Researcher: The target is the flagellar protein FliT from Halomonadaceae: MTQEQVLDAYESLRERSNRMLEWARLEDWDSLVNEESRYVIEVERLSKLDPGLSLDVTQQERKAELLEQILEQDMEIRQRLVERRDALSELIGVSQRKRDLNRAYRPLGKVSHLPKGRT

The starting nanobody, numbered sequentially along its chain, is: EVQLLESGGGEVQPGGSLRLSCAASGFTVSSAIMSWYRQAPGKQREWVSHIFRSGNKFYAESVKGRFTISRDNAKNTLYLQMSSLRAEDTAVYYCARLSVNLLGIEEVWGQGTLVTVKP

Predicted starting complex, target first:
């Protein structure tokens, strides 16, 4: 892939993440789940192809901006999913620890909710 | 040179409150993703909170509702207001600046400040 094709792929990924966020805000969980698997595949594909390309300063800044937007969107998506999970648990009377992660969304990829020092 | 200096740690009783500060130099706190992490003795480092450039804030489930991240752009300082403290909050707390890239999140860390919640 050329540098421009890589940046276009990041822009496409940001647009997909934004659609997922819109569905999370509308509580359209079926649409969100259907899109998530395609999102994860695209993240994995891009992470394998990108390390071989040299970006200039402007291209690096654009890439960083896109990744930051994706991370922020994914953090809100994850927060809304956890809130949904807690609400369902209260409805059925099952006590859940507030620290529980939504297991259905663990495979969202490292960028979607990963601060590096999360050990 | 980017530097982060945490302060405000100390001993506190359960249920008490404490405010941590992180003075930043070499960059503007509003221009970066800023974070708090903590590491309890014998445990892995754990993410606590993010504040994004937009001002959006996110928290780990274990601290949600009890901790508040904020920043003062005029003082170039990041804060963590901790309340309803528990023994399990005992840890060294670290301030971090995050830079997002495809391989993950690159972080610049402070040296940490110790918070001890007496049993």

Modeller: Every structure and binding effect here is predicted from computer models of the interface, not measured.

Researcher: The first candidate is L103G/I105E, in the binder's CDR3 loop. L103 has no lasting contact, and I105 grazes target L71. Which is predicted to bind more tightly, this candidate or the start?

Modeller: The candidate, which becomes the working design. The binder repositions, with G103 brushing target D50 and E105 finding no regular partner. Those contacts explain little, though shedding two poorly engaged hydrophobic side chains may help the loop settle.

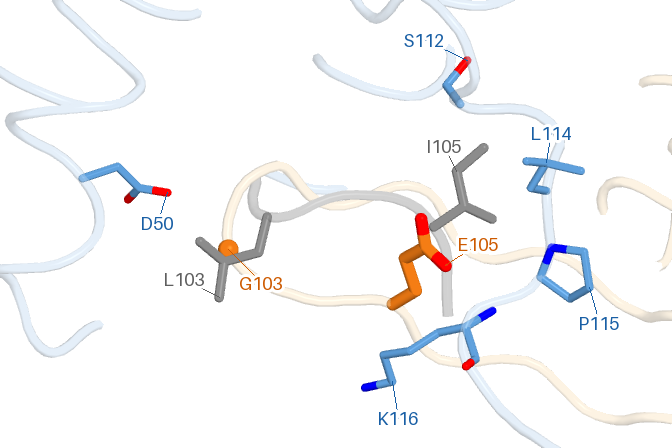
L103G/I105E near target D50 and K116, with the old binder overlaid on the new pose, old side chains gray, new ones orange and target residues blue. Only one of the repeated predictions is pictured each time, with dashes for its possible hydrogen bonds; the text follows the consensus of the predictions, so the two can differ.

Researcher: In CDR2, S54 hydrogen-bonds to target E72 and K57 skims target Q79. In CDR3, N101 hydrogen-bonds to target K63 and L102 rests against target Y10 and L67. True or false: S54P/K57R/N101V/L102G weakens predicted binding.

Modeller: True, greatly. In an altered pose, P54 and V101 lie against target E72 and A64 without the old hydrogen bonds, R57 still skims Q79, and G102 loses leucine's contacts. Either the polar or the hydrophobic losses could be responsible.

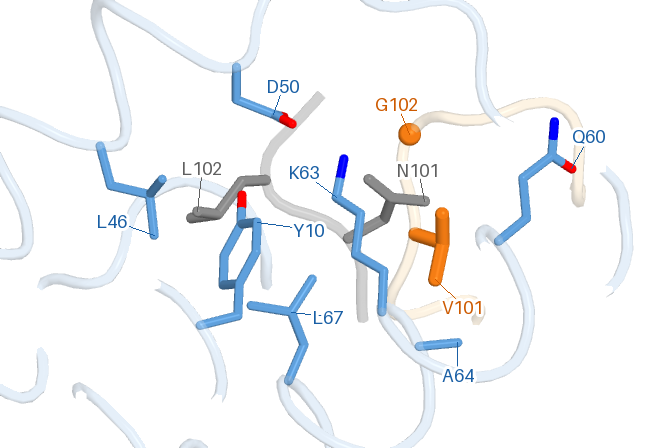
N101V/L102G with target Y10, K63, A64 and L67.

Researcher: F52 in CDR2 sits against target L71, E72 and M75. What happens to binding with F52A?

Modeller: It is predicted to deteriorate sharply, and the binder cannot be placed reliably. Alanine probably leaves a gap where the ring covered the target helix.

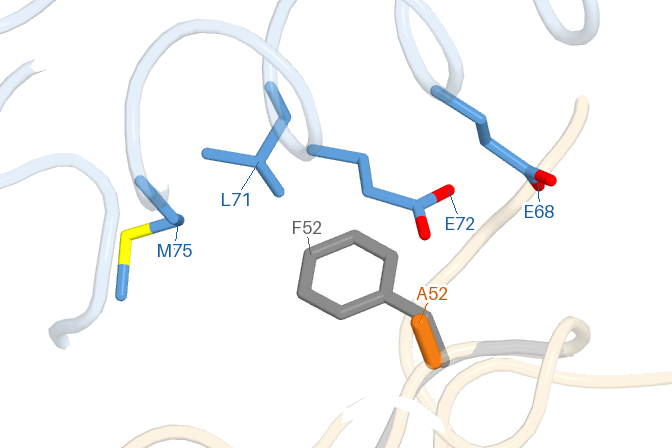
F52A overlaid on the earlier pose, with target L71, E72 and M75.

Researcher: R53 in CDR2 forms a salt bridge with target E68, while binder L102 meets target Y10 and L67. Would R53Y/L102F make modelled binding worse or better?

Modeller: Much worse, with no dependable pose to inspect. Tyrosine cannot replace arginine's positive charge, and phenylalanine may crowd the leucine site, but their effects are not separated.

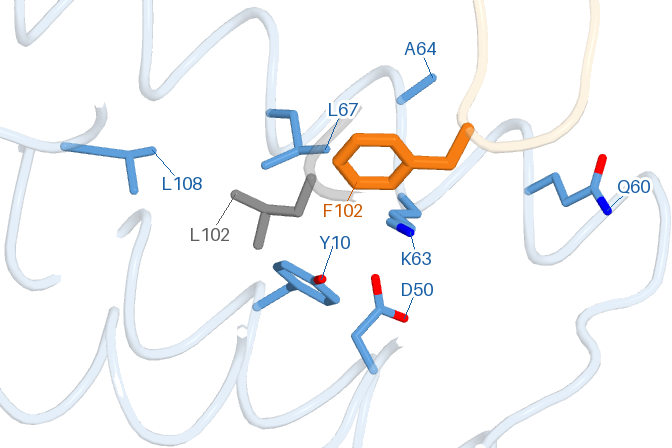
L102F overlaid on the earlier pose, with target Y10, D50 and L67.

Researcher: Binder F52 and F58 flank target M75, with F58 also reaching target E76. In CDR3, L98 grazes target L71 and L102 meets target Y10 and L67. Does F52M/F58D/L98G/L102I push predicted affinity up or down?

Modeller: Far down, leaving the new contacts uncertain. Removing both rings may uncover M75, and aspartate could repel E76, though the CDR3 mutations may also contribute.

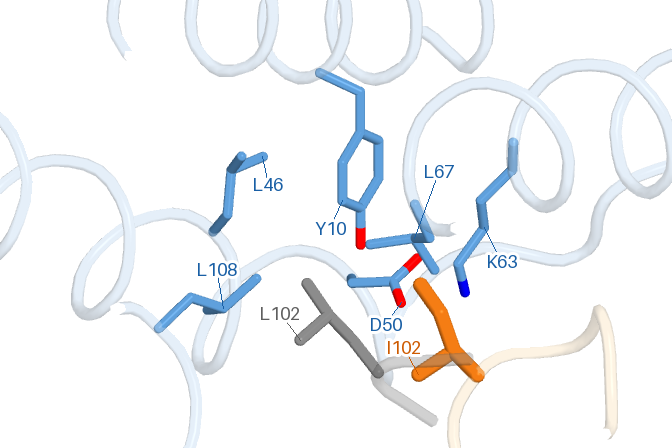
L102I overlaid on the earlier pose, with target Y10, L46 and L67.

Researcher: I33 in CDR1 leans on target E68. Binder F52 covers target L71, E72 and M75, while S54 and N101 hydrogen-bond to target E72 and K63. Does I33K/F52K/S54R/N101Y leave binding intact?

Modeller: No, predicted binding is badly impaired, and no convincing arrangement emerges. Positive charges might seem suited to these glutamates, but lysine is probably a poor substitute for a ring beside leucine and methionine. No single mutation can be blamed.

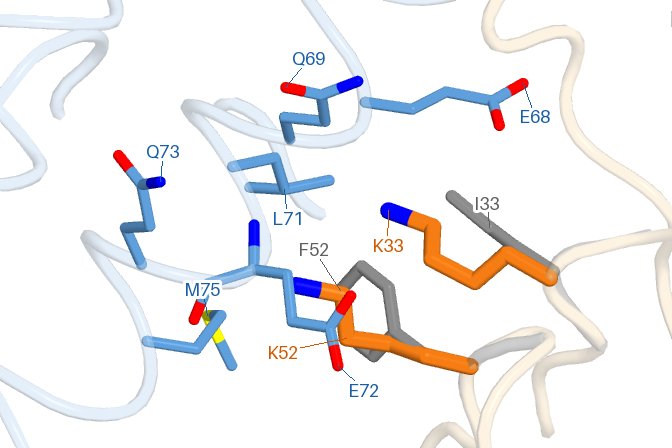
I33K/F52K overlaid on the earlier pose, with target E68, L71, E72 and M75.

Researcher: R53Y/N56H changes the CDR2 residues that form a salt bridge with target E68 and a hydrogen bond with target E72. Which should bind more tightly, this candidate or the working design?

Modeller: The working design, by a wide predicted margin. The candidate's placement is unresolved. Losing the salt bridge would fit both R53Y results, although histidine may also disturb the hydrogen bond.

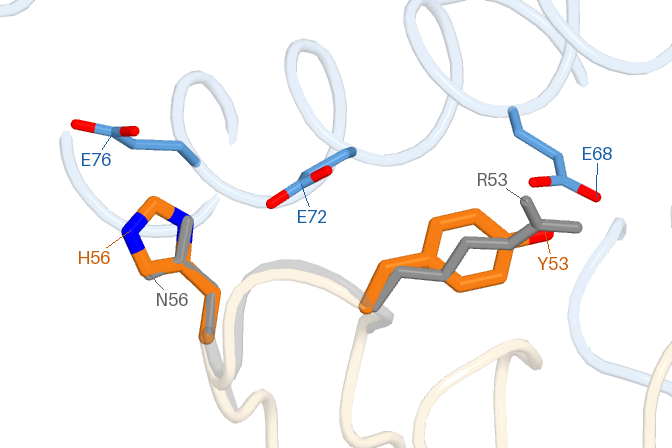
R53Y/N56H overlaid on the earlier pose, with target E68, E72 and E76.

Researcher: Binder K57 skims target Q79, N101 bonds to target K63, L102 meets target Y10 and L67, and E105 has no regular partner. True or false: K57T/N101Q/L102I/E105I weakens predicted binding.

Modeller: False; it barely shifts, and the working design stays. As the binder moves, T57 loses contact and Q101 only brushes target K63 and L67. I102 meets target Y10, V43, S47 and D50, and I105 meets target L71 and V111. New packing may offset the lost hydrogen bond.

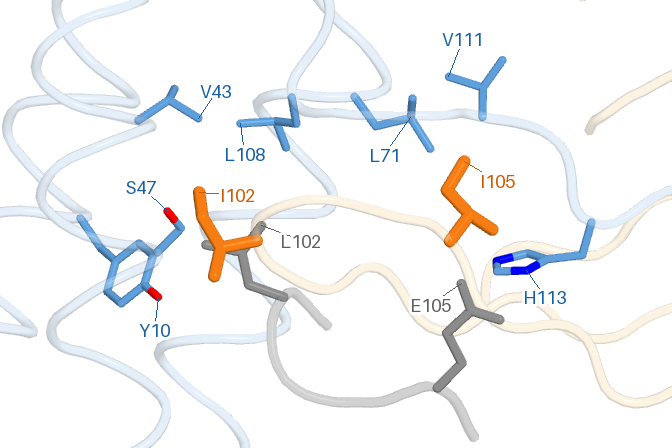
L102I/E105I with target Y10, V43, S47, L71 and V111.

Researcher: What happens with F52L, which keeps a hydrophobic side chain where the binder's ring meets target L71, E72 and M75?

Modeller: Binding is expected to fall steeply, and no trustworthy pose appears. Hydrophobicity alone seems insufficient, perhaps because branched leucine lacks the ring's broad, flat face.

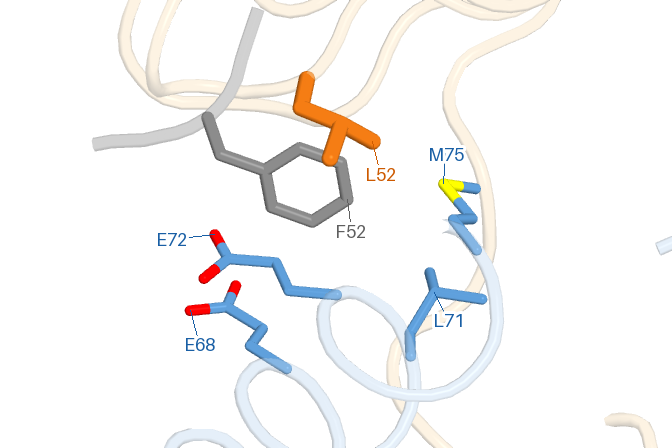
F52L with target E68, L71, E72 and M75.

Researcher: Binder R53 pairs with target E68 and L102 meets target Y10 and L67, while E105 and E107 in CDR3 lack lasting contacts. Would R53Y/L102V/E105D/E107Q make binding worse or better?

Modeller: Far worse in the prediction, with the geometry unclear. The missing salt bridge is again a suspect, but the shorter valine could also lose packing.

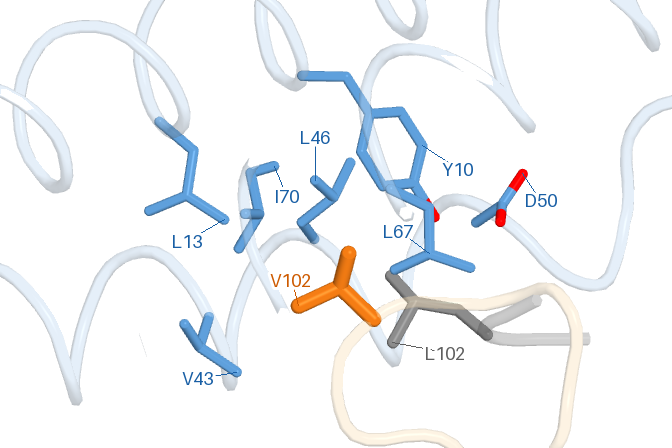
L102V with target Y10, V43, L46 and L67.

Researcher: Binder F52 covers target L71, E72 and M75, and V100 in CDR3 touches target L67. In your view, does F52Y/V100I push affinity up or down?

Modeller: Down a long way, as computed. The binder shifts, yet both new residues keep the same partners, so the contacts do not explain the drop. The added hydroxyl or the larger isoleucine may fit awkwardly.

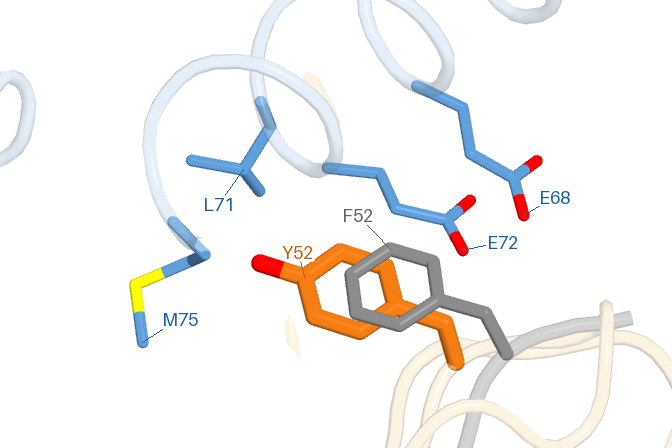
F52Y with target E68, L71, E72 and M75.

Researcher: F52Y/F58K/V100Y/N101S alters both binder rings around target M75, the valine against target L67 and the asparagine bonded to target K63. Does it leave binding intact?

Modeller: No, modelled binding suffers heavily, and the contacts cannot be assigned with confidence. Losing the F58 ring or adding bulk at position 100 could compound any cost of F52Y.

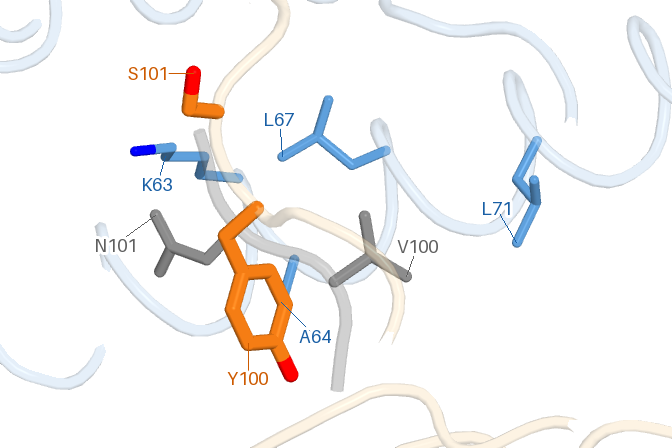
V100Y/N101S with target K63, A64, L67 and L71.

Researcher: Binder F58 lies against target M75 and E76, while E105 has no stable contact. Compare F58Y/E105L with the working design: which binds more tightly?

Modeller: The working design is predicted to, by far. Without a credible pose for the candidate, this comparison cannot say whether the hydroxyl or the leucine is responsible.

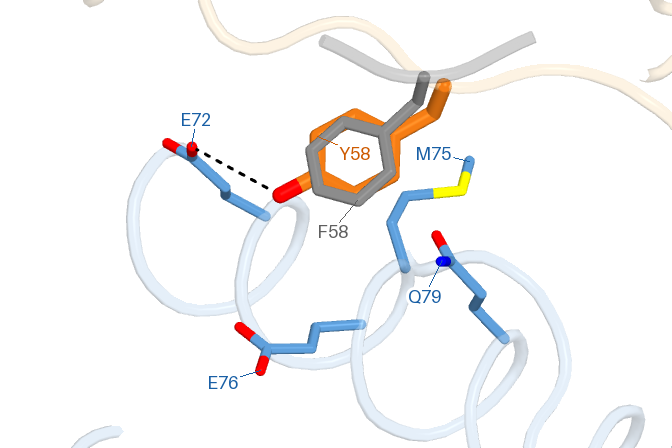
F58Y with target E72, M75, E76 and Q79.

Researcher: F52W/E105D enlarges the binder's ring over target L71, E72 and M75, and shortens an unengaged CDR3 glutamate. True or false: it weakens predicted binding.

Modeller: True, severely, and the binder finds no well-defined position. Tryptophan may be too bulky here, although E105D could share the blame.

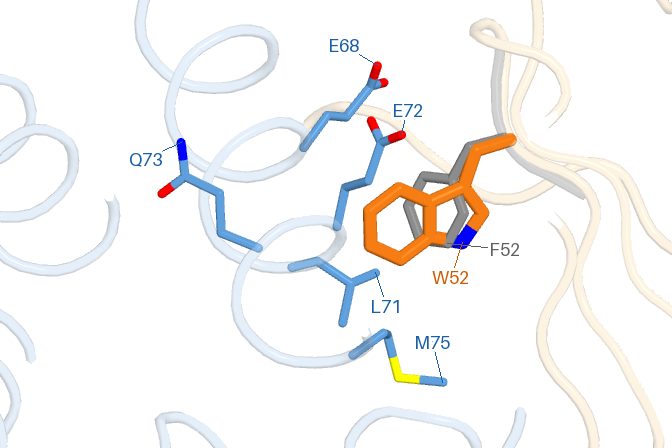
F52W overlaid on the earlier pose, with target L71, E72 and M75.

Researcher: What happens with F58Y alone, at the binder's contact with target M75 and E76?

Modeller: Predicted binding deteriorates markedly, so this mutation is costly even without E105L. Y58 keeps both partners and adds target E72 in a changed pose. Its hydroxyl may be hard to accommodate, and the extra contact evidently does not compensate.

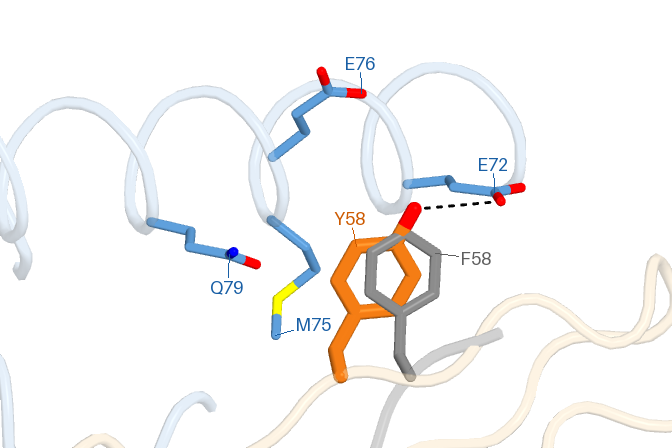
F58Y beside target E72, M75 and E76.

Researcher: E107 in CDR3 makes no persistent contact with the target. Would E107P make binding worse or better?

Modeller: Better, the prediction says, and E107P joins the working design. The binder readjusts, but P107 has no persistent contact either, so the effect seems indirect. Proline may restrain the loop, or removing a negative charge may help near an acidic surface.

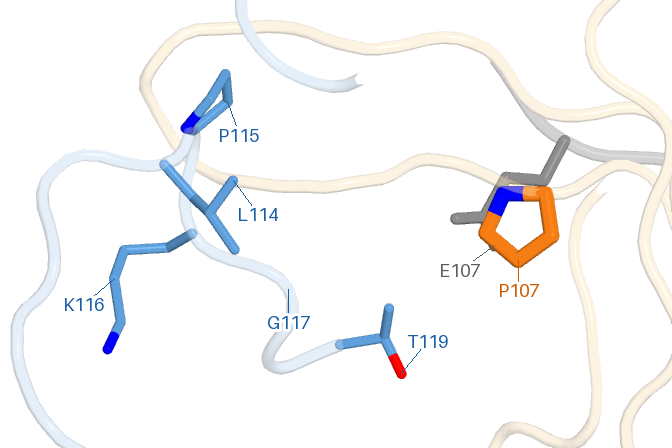
E107P with target P115, K116 and G117.

Researcher: Binder S54 hydrogen-bonds to target E72, and E105 now grazes target L71. Does S54N/E105Y move predicted affinity up or down?

Modeller: Down, so neither mutation is kept. N54 retains the bond, and binder N56 and F58 gain packing against E72. Y105 only brushes target P115, K116 and G117. Leaving L71 may cost something, but the contacts give no clear explanation.

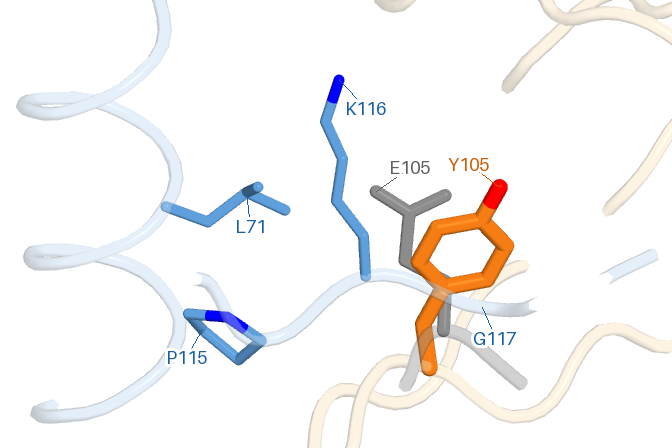
E105Y with target L71, P115, K116 and G117.

Researcher: I33 in CDR1 leans on target E68. In CDR3, N101 now just skims target L67, while G104 and E106 lack regular partners. Does I33V/N101Q/G104S/E106I leave binding intact?

Modeller: Yes, and predicted binding improves, making this the working design. V33 and Q101 keep the old contacts, and S104 and I106 remain unengaged. The binder reseats so that V100 gains target L71, L102 gains target V43, and framework E61 is no longer close to the like-charged target D86. Better packing and less repulsion may explain the gain, which cannot be credited to any one mutation.

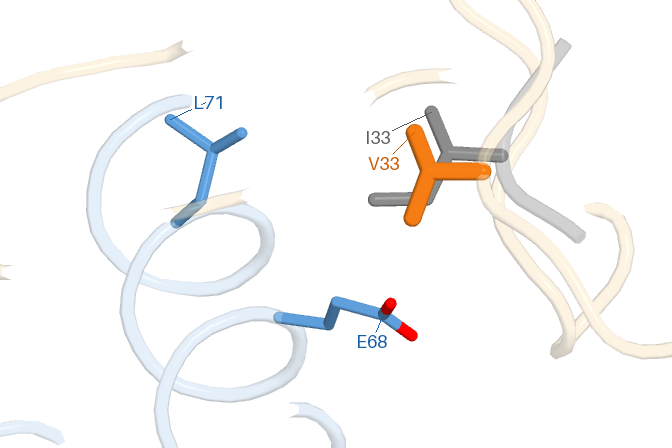
I33V with target E68 and L71.

Researcher: Which design is best overall?

Modeller: The one carrying I33V/N101Q/L103G/G104S/I105E/E106I/E107P, which has a confidently modelled interface and is predicted to bind far better than the start: EVQLLESGGGEVQPGGSLRLSCAASGFTVSSAVMSWYRQAPGKQREWVSHIFRSGNKFYAESVKGRFTISRDNAKNTLYLQMSSLRAEDTAVYYCARLSVQLGSEIPVWGQGTLVTVKP

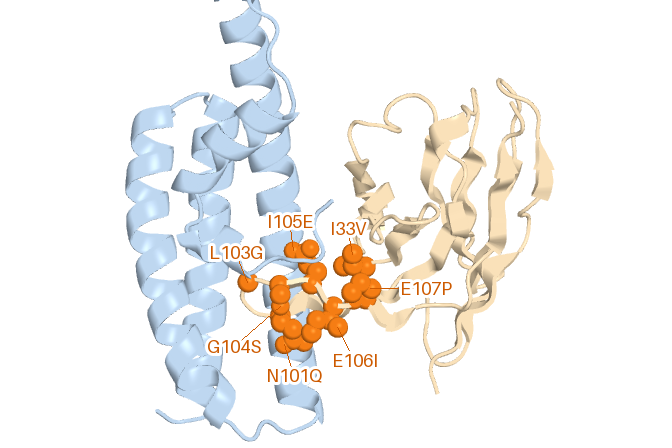
The whole final complex, with the target pale blue, the binder pale orange and side chains that differ from the start as orange spheres.

Researcher: What does this target want from a binder?

Modeller: The predictions favor hydrophobic cover for target L71 and M75, with polar partners for the neighboring glutamates. Binder positions 52 and 58 do best as phenylalanine, joining W47 and H50 around M75. Binder R53 supplies a positive charge for target E68, which V33 also touches, while S54 and N56 hydrogen-bond to target E72. In CDR3, medium-sized aliphatic side chains suit the surface: V100 against target L67, E68 and L71, and L102 against target V43, L46 and S47. Binder E105 also ends up against L71.

The predictions argue most directly against shrinking F52 or adding a hydroxyl to F58. Other replacements of those rings, and loss of R53, also fare badly, though only seen alongside other mutations. The favored approach is to preserve the CDR2 contacts and vary the periphery, especially CDR3 positions with little direct contact, which may influence how the whole binder sits.